# Side-chain substitutions in a minibinder against a DUF6908 protein

The starting design was a 67-residue helical minibinder, set against a site made mostly of strands on a DUF6908 domain-containing protein from *Holdemanella biformis*.

Target sequence: MESMKRENYDLLESIAKPVLDDKAYYMQLSSAGMMDLNVEKVMDDSYAISHYGTLNGDAMADPDVEIKVDLIHRTITPVAYQNDYVGMYQRNDSDEVEIELNEFINEWLKGIKNSQYKVTRILTDENEFNISDNPKELLRFCRENGIGHLAAKQKNVSRNER

Starting binder: MSKPVTLEEIRKAIRRLEEPGTARSVERTRRAFDEAAARVGPDDPEVIELAEEFARVAAEVLRRAGR

This is the structural model for those sequences.
């Protein structure tokens, strides 16, 4: 269990390092044909990873997973899982649930890495970077903050084209 | 793992609520705020100020999310 928490930290860091480093509080990543991934810093040690869809104008989690991050030991601990399409709401309240959530996060993040997700949006306290509005600034931010490999390719904008 | 959440962190979280601004973000922020307020004291002037600001911002976020 503990080794998977460290692997999940490494996986998250590979796609959202600026959020873990407190250089941004929100990132959106996109891939053709896939739901956008959101990574949000909630508090100093609390983050949310999510896919959201829309049903009749309402935002629908599919899923929204809250995690705690230990930056010193480089581990992720799941806190809560929510899927609005199936009405599933699960808090981490037992060792069995924690194991299941860790396994879910592990498979999920591996899938993100293998699906050619690219950064399409970043929010900092000072700036917004968006592939449709200021793509050069977004690319520079990605290179300067350790995620240059996630910079969106020219003319390969995700489904979430603005 | 966990330092207690500070009022400065709460203030940042409140400002950040507009994006991505979901009901879940509001609820997460509320939980953290309530814990910090209990620790600092509900009568602390900064707690009172943040409670008023949070109420205003959360209402706006939830109004947009509920449409």
């Amino acid at each position: 269990m503990e080794s998977m928490k460290r692997e999940n930290y490494d996986l998250l860091e590979s796609i959202a390092k600026p959020v873990l480093d407190d250089k941004a509080y929100y990132m959106q990543l996109s891939s053709a044909g896939m739901m956008d991934l959101n990574v949000e810093k909630v508090m100093d040690d609390s983050y949310a990873i999510s896919h959201y869809g829309t049903l009749n104008g309402d935002a629908m989690a599919d899923p929204d997973v809250e995690i705690k991050v230990d930056l010193i030991h480089r581990t992720i601990t799941p806190v809560a899982y929510q899927n609005d399409y199936v009405g599933m709401y699960q808090r981490n309240d037992s060792d069995e649930v924690e194991i299941e959530l860790n396994e879910f996060i592990n498979e999920w993040l591996k899938g993100i890495k293998n699906s050619q997700y690219k950064v399409t949006r970043i929010l900092t306290d000072e700036n917004e970077f968006n592939i449709s509005d200021n793509p050069k600034e977004l690319l520079r931010f990605c290179r300067e903050n350790g995620i240059g490999h996630l910079a969106a390719k020219q003319k390969n904008v995700s489904r979430n084209e603005r | 793992m966990s330092k207690p959440v500070t009022l400065e962190e709460i203030r940042k979280a409140i400002r950040r609520l507009e994006e991505p601004g979901t009901a879940r973000s509001v609820e997460r922020t509320r939980r953290a705020f309530d814990e910090a307020a209990a620790r600092v004291g509900p009568d602390d002037p900064e707690v009172i100020e943040l409670a008023e600001e949070f109420a205003r911002v959360a209402a706006e976020v939830l109004r947009r999310a509920g449409r």

In the binder's first helix, Glu9, Ile10 and Ala13 lay against target Met43 and Asp44, while Arg16 and Glu19 formed salt bridges with target Asp125 and Arg121. Pro20, in the following loop, rested on target Tyr26. From the second helix, Arg24, Ser25, Arg28 and Arg31 faced a largely acidic patch comprising target Glu40, Asp64, Glu66, Gln82 and Asp84.

All structures and outcomes here came from computational prediction, not from an assay. Each variant carried one binder substitution and was compared with the parent sequence, the best design up to that point.

## 1. Position 28, lysine

Lysine in place of Arg28 was predicted to destabilize the complex. Arginine had bridged target Asp64 and Glu66 while resting on Val42. Lysine kept the Val42 contact and the Asp64 salt bridge but only packed against Glu66. Its single amino group may be less able than a broad guanidinium to span two carboxylates.

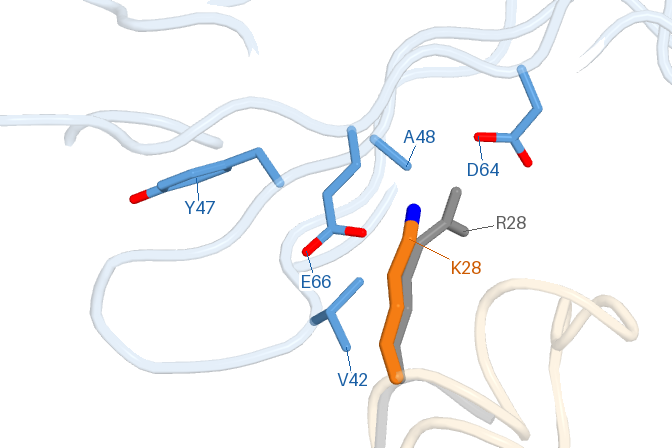
Lysine (orange) in place of Arg28 (gray), with target residues in blue, including Val42, Asp64 and Glu66. Only one of the repeated predictions is pictured each time, with dashes for its possible hydrogen bonds; the text counts only contacts that most of the models share.

## 2. Position 28, leucine

Leucine in place of Arg28 left the ranking about the same, and arginine stayed. Both salt bridges disappeared, but leucine packed against target Val42 and Glu66, and binder Arg24 gained a hydrogen bond to the backbone of target Asp64. These contacts may have offset the losses, suggesting that charge was not essential here.

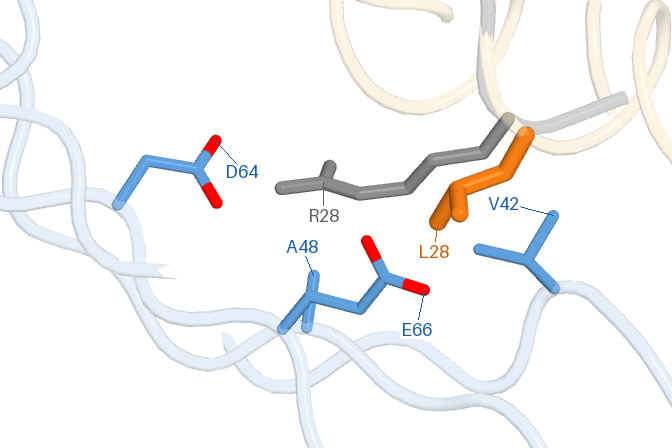
Leucine in place of Arg28, near target Val42, Asp64 and Glu66.

## 3. Position 20, phenylalanine

With phenylalanine in place of Pro20, the modelled interaction got stronger. Proline had touched only target Tyr26, whereas the aromatic ring also covered Asn38 and Glu40, probably burying more surface. Elsewhere, binder Thr22 met target Tyr52 and binder Ala65 formed a backbone hydrogen bond with target Ala59, although the salt bridge to target Arg121 was lost. This variant became the parent sequence.

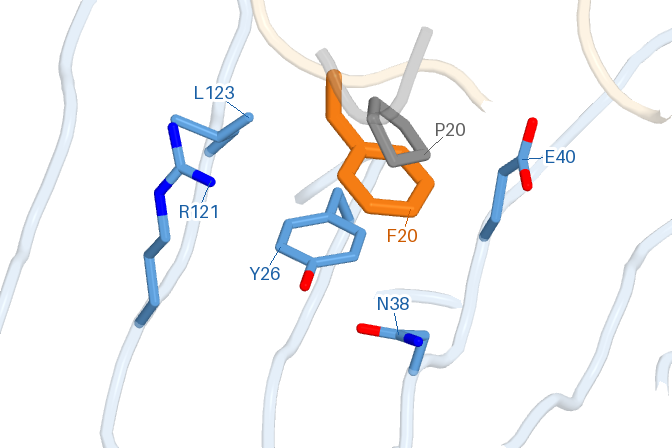
Phenylalanine in place of Pro20, beside target Tyr26, Asn38 and Glu40.

## 4. Position 9, arginine

Arginine in place of Glu9 ranked far lower. Glutamate had no consistent target contact in this parent sequence, and the variant could not be placed on the target with confidence. A positive charge might have seemed suitable near target Asp44, and the contacts did not explain the drop.

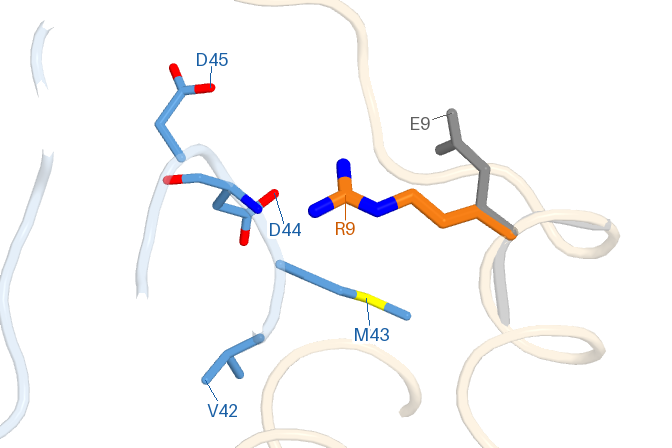
Arginine in place of Glu9, overlaid on the earlier design's pose near target Met43, Asp44 and Asp45.

## 5. Position 67, serine

Serine in place of Arg67 made no appreciable difference to the prediction and was not kept. Neither residue held a lasting contact with the target from this position at the binder's C-terminus.

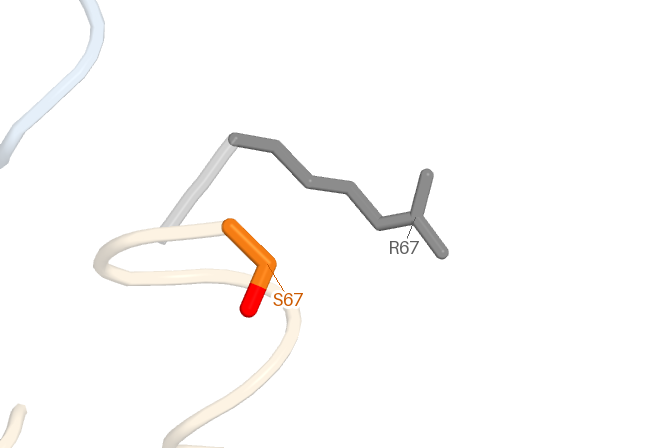
Serine in place of Arg67, with the old binder overlaid on the new pose and no target residue close enough to draw.

## 6. Position 22, serine

Serine in place of Thr22 was expected to hurt binding. Threonine had packed against target Tyr52 from the loop, but serine only grazed it. The missing methyl group probably mattered more than a new salt bridge between binder Arg16 and target Asp22.

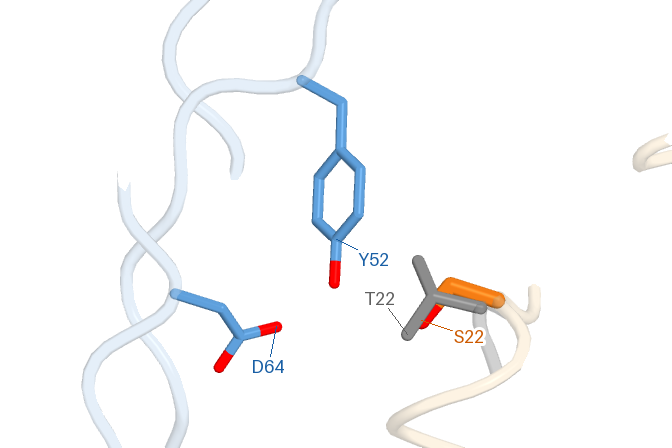
Serine in place of Thr22, near target Tyr52 and Asp64.

## 7. Position 5, isoleucine

Isoleucine in place of Val5 ranked level with the parent sequence, which kept valine. Both side chains merely brushed target Met43 from the N-terminal loop, so the extra carbon added no real packing.

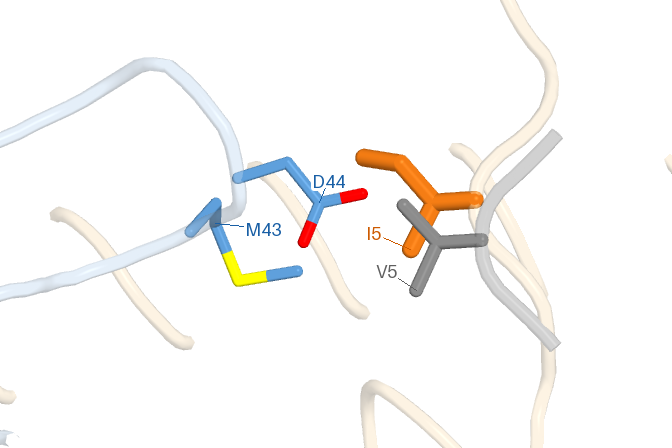
Isoleucine in place of Val5, near target Met43 and Asp44.

## 8. Position 16, lysine

Lysine in place of Arg16 made the design much less likely to bind, by the model. Arginine had lain against target Tyr25 and formed a salt bridge with Asp125, while the variant had no reliable binding orientation. Since the charge was conserved, arginine's reach and flat guanidinium, which suit both a ring and a carboxylate, were probably important.

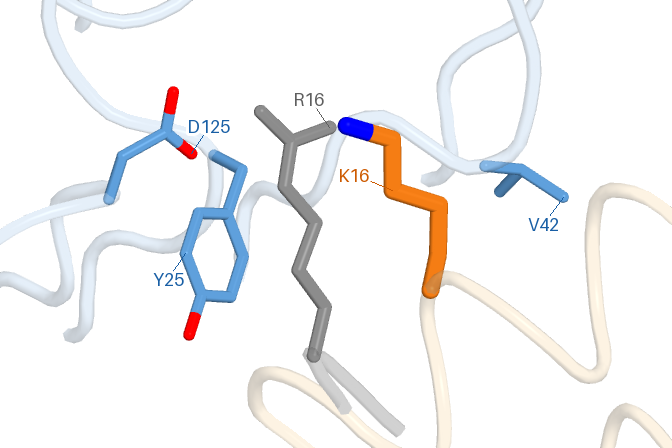
Lysine in place of Arg16, with target Tyr25, Val42 and Asp125.

## 9. Position 24, asparagine

Asparagine in place of Arg24 was predicted to stabilize the complex. Arginine had packed against target Asp64, Gln82 and Tyr89 but hydrogen-bonded only to Gln82. The shorter amide, both a donor and an acceptor, bonded to target Tyr52, Asp64 and Gln82, apparently matching this polar cluster more closely. Asn24 was carried forward.

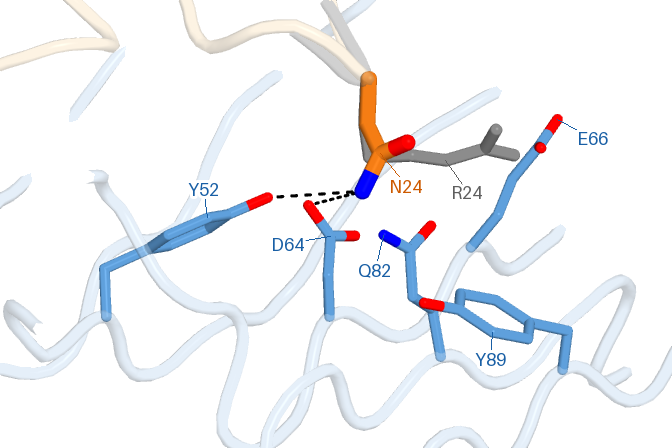
Asparagine in place of Arg24, among target Tyr52, Asp64, Gln82 and Tyr89.

## 10. Position 29, isoleucine

Isoleucine in place of Thr29 ranked higher and joined the parent sequence. Threonine had hardly reached target Val42 and Met43. Isoleucine packed against Val42, taking over that contact from binder Arg28, and binder Val5 settled against target Met43. A larger, fully nonpolar side chain plausibly suited this hydrophobic spot.

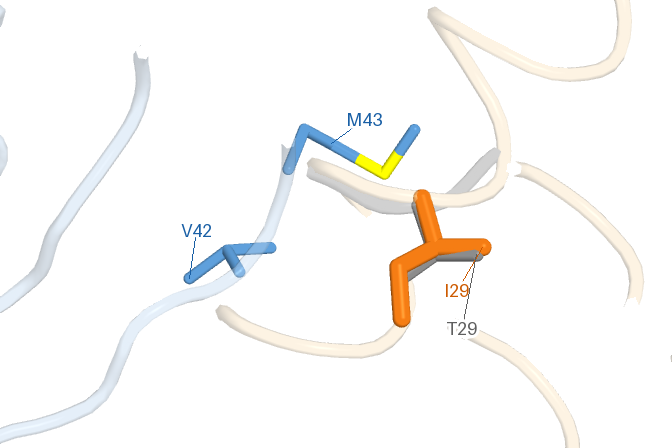
Isoleucine in place of Thr29, beside target Val42 and Met43.

## 11. Position 10, valine

Valine in place of Ile10 was predicted to be neutral and was not adopted. Both residues made only marginal contact with target Met43. Binder Val5 lost its packing there, at no evident cost.

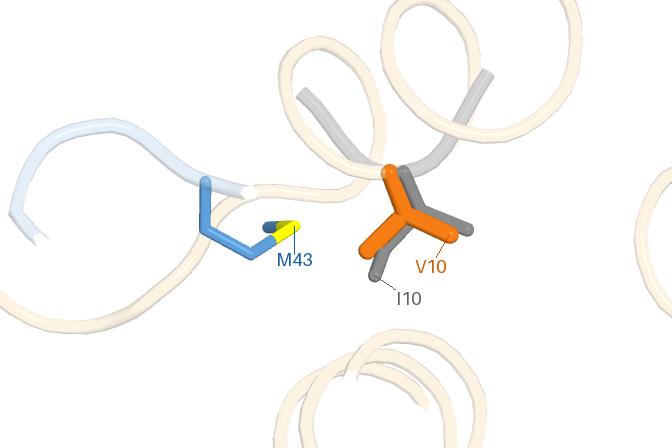
Valine in place of Ile10, near target Met43.

## 12. Position 18, glutamine

With glutamine in place of Glu18, the modelled interaction was essentially unchanged, and glutamate remained. Neither side chain engaged the target consistently from this first-helix position, so removing the charge altered no direct pairing.

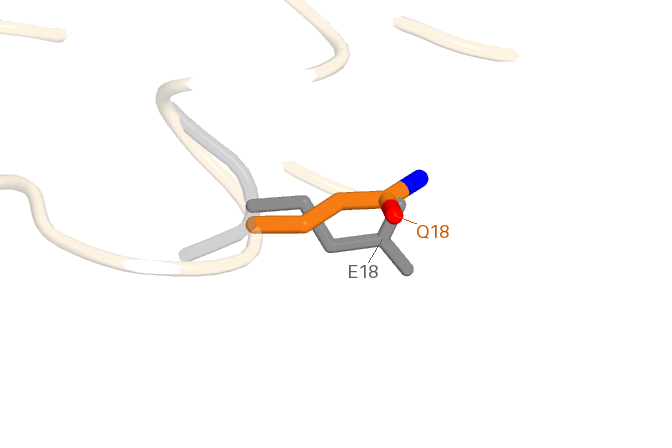
Glutamine in place of Glu18, with no target residue close enough to draw.

## 13. Position 9, serine

Serine in place of Glu9 ranked about the same and was not kept. In this parent sequence, glutamate packed against target Met43 and Asp44 and bonded to the Asp44 backbone, despite their like charges. Serine gave up the packing, removed the repulsion and hydrogen-bonded to Asp44. Binder Arg16 and Arg31 also gained salt bridges to target Asp22 and Glu66, without net benefit.

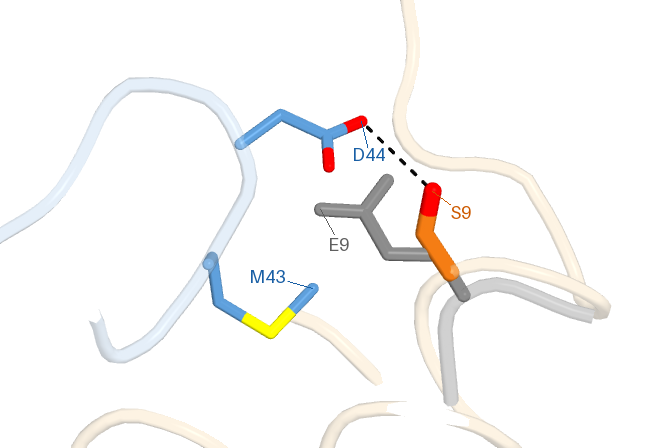
Serine in place of Glu9, beside target Met43 and Asp44.

## 14. Position 25, arginine

The modelled interaction got weaker with arginine in place of Ser25. Serine had hydrogen-bonded to target Glu40, whereas arginine formed salt bridges with Glu40 and Asp64 and touched Val42. However, binder Arg28 lost its bridge to target Asp64, and binder Asn24 lost both its packing there and its bond to target Tyr52. The newcomer seemed to compete with its neighbours.

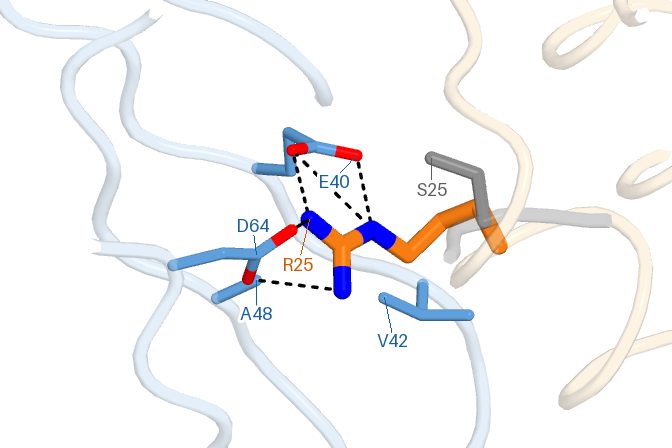
Arginine in place of Ser25, with target Glu40, Val42 and Asp64.

## 15. Position 24, tyrosine

Tyrosine in place of Asn24 was expected neither to help nor to hurt, so asparagine stayed. The bonds to target Tyr52, Asp64 and Gln82 gave way to ring packing on Ala61, Asp64, Gln82 and Asp84, plus a hydrogen bond to Asp84. Binder Arg28 picked up a bond to target Gln82. The two arrangements appeared comparable.

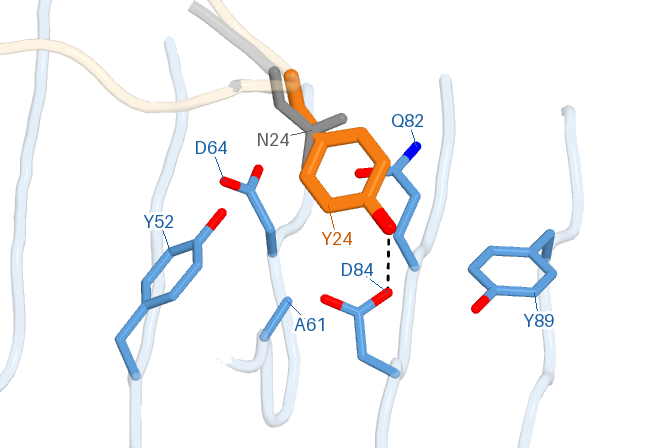
Tyrosine in place of Asn24, among target Ala61, Asp64, Gln82 and Asp84.

## 16. Position 22, tryptophan

Tryptophan in place of Thr22 ranked lower. The indole retained the contact with target Tyr52 and added Ala59, but binder Phe20 exchanged target Asn38 for Leu123, and binder Asn24 stopped packing on target Asp64. Its bulk may have disturbed the surrounding fit. With serine also disfavoured, threonine appeared close to the preferred size.

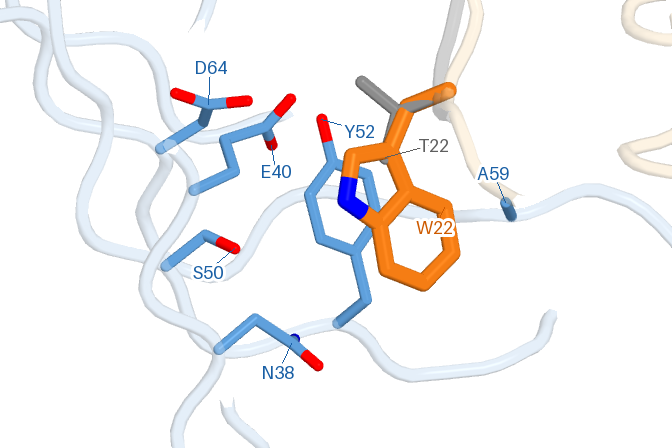
Tryptophan in place of Thr22, near target Asn38, Tyr52 and Ala59.

## 17. Position 32, glutamate

Glutamate in place of Ala32 had little predicted effect and was not retained. Both residues packed against target Met43 from the second helix, and the added carboxylate formed no salt bridge.

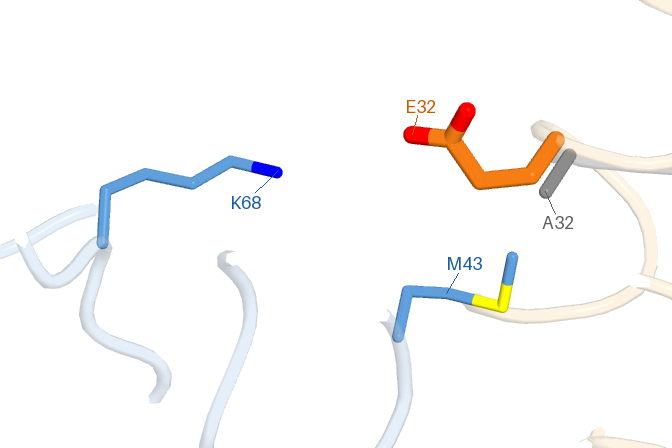
Glutamate in place of Ala32, near target Met43 and Lys68.

## 18. Position 28, serine

Serine in place of Arg28 was predicted to destabilize the complex severely. One hydrogen bond to target Glu66 replaced the packing on that residue and the salt bridges to Asp64 and Glu66. Binder Asn24 also lost its bond to target Tyr52. Unlike leucine, tolerated in the starting design, serine probably offered too little surface to compensate.

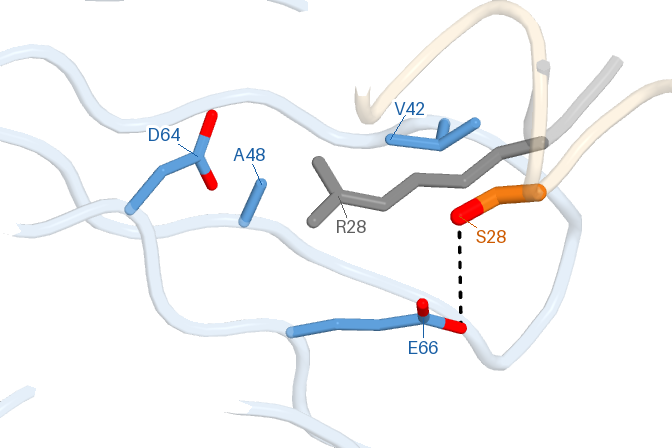
Serine in place of Arg28, with target Val42, Asp64 and Glu66.

## 19. Position 29, alanine

Alanine in place of Ile29 made binding less likely, by the model. Isoleucine had packed against target Val42, but the lone methyl group kept no regular contact. Binder Arg28 returned to target Val42, apparently without making up the loss, consistent with the earlier gain from nonpolar bulk here.

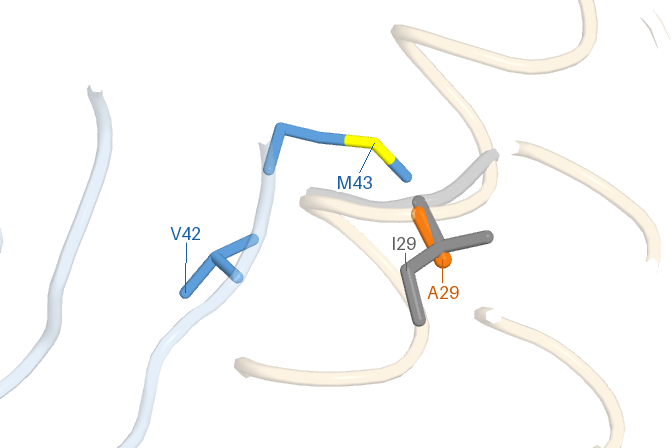
Alanine in place of Ile29, near target Val42 and Met43.

## Final design and target preferences

The best design carried Phe20, Asn24 and Ile29. It ranked far higher than the start, with a confidently predicted interface.

Final binder: MSKPVTLEEIRKAIRRLEEFGTANSVERIRRAFDEAAARVGPDDPEVIELAEEFARVAAEVLRRAGR

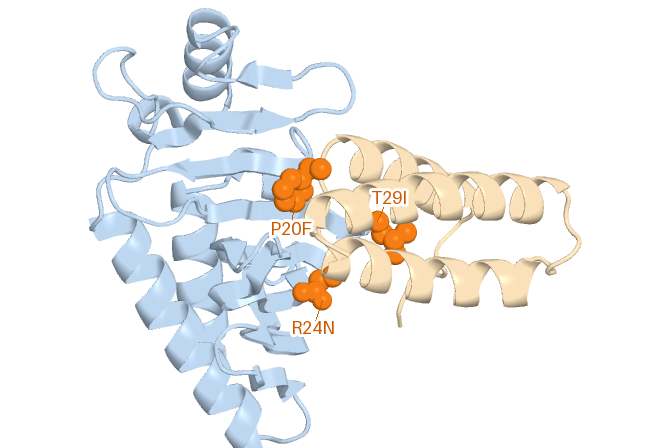
The final complex, with the target in pale blue, the binder in pale orange and the side chains that differ from the start as orange spheres.

The predictions favoured an aromatic ring at binder position 20, across target Tyr26, Asn38 and Glu40, and a sizeable aliphatic group at 29, against target Val42. At 16 they favoured arginine, beside target Tyr25 and Asp125. Position 28 did best with arginine bridging target Asp64 and Glu66, or with leucine packing on target Val42 and Glu66. Between these anchors, they favoured threonine at 22 against target Tyr52, asparagine or tyrosine at 24 beside target Asp64 and Gln82, and a small serine at 25 bonded to target Glu40. Binder positions 5, 10, 18, 32 and 67 were indifferent to the substitutions tried.

The predictions argued against lysine for either anchoring arginine, smaller side chains at 22 or 29, serine at 28, and tryptophan at 22. They also disfavoured arginine at 9 or 25, despite the acidic target residues nearby, so matching charge alone was a poor guide to this site.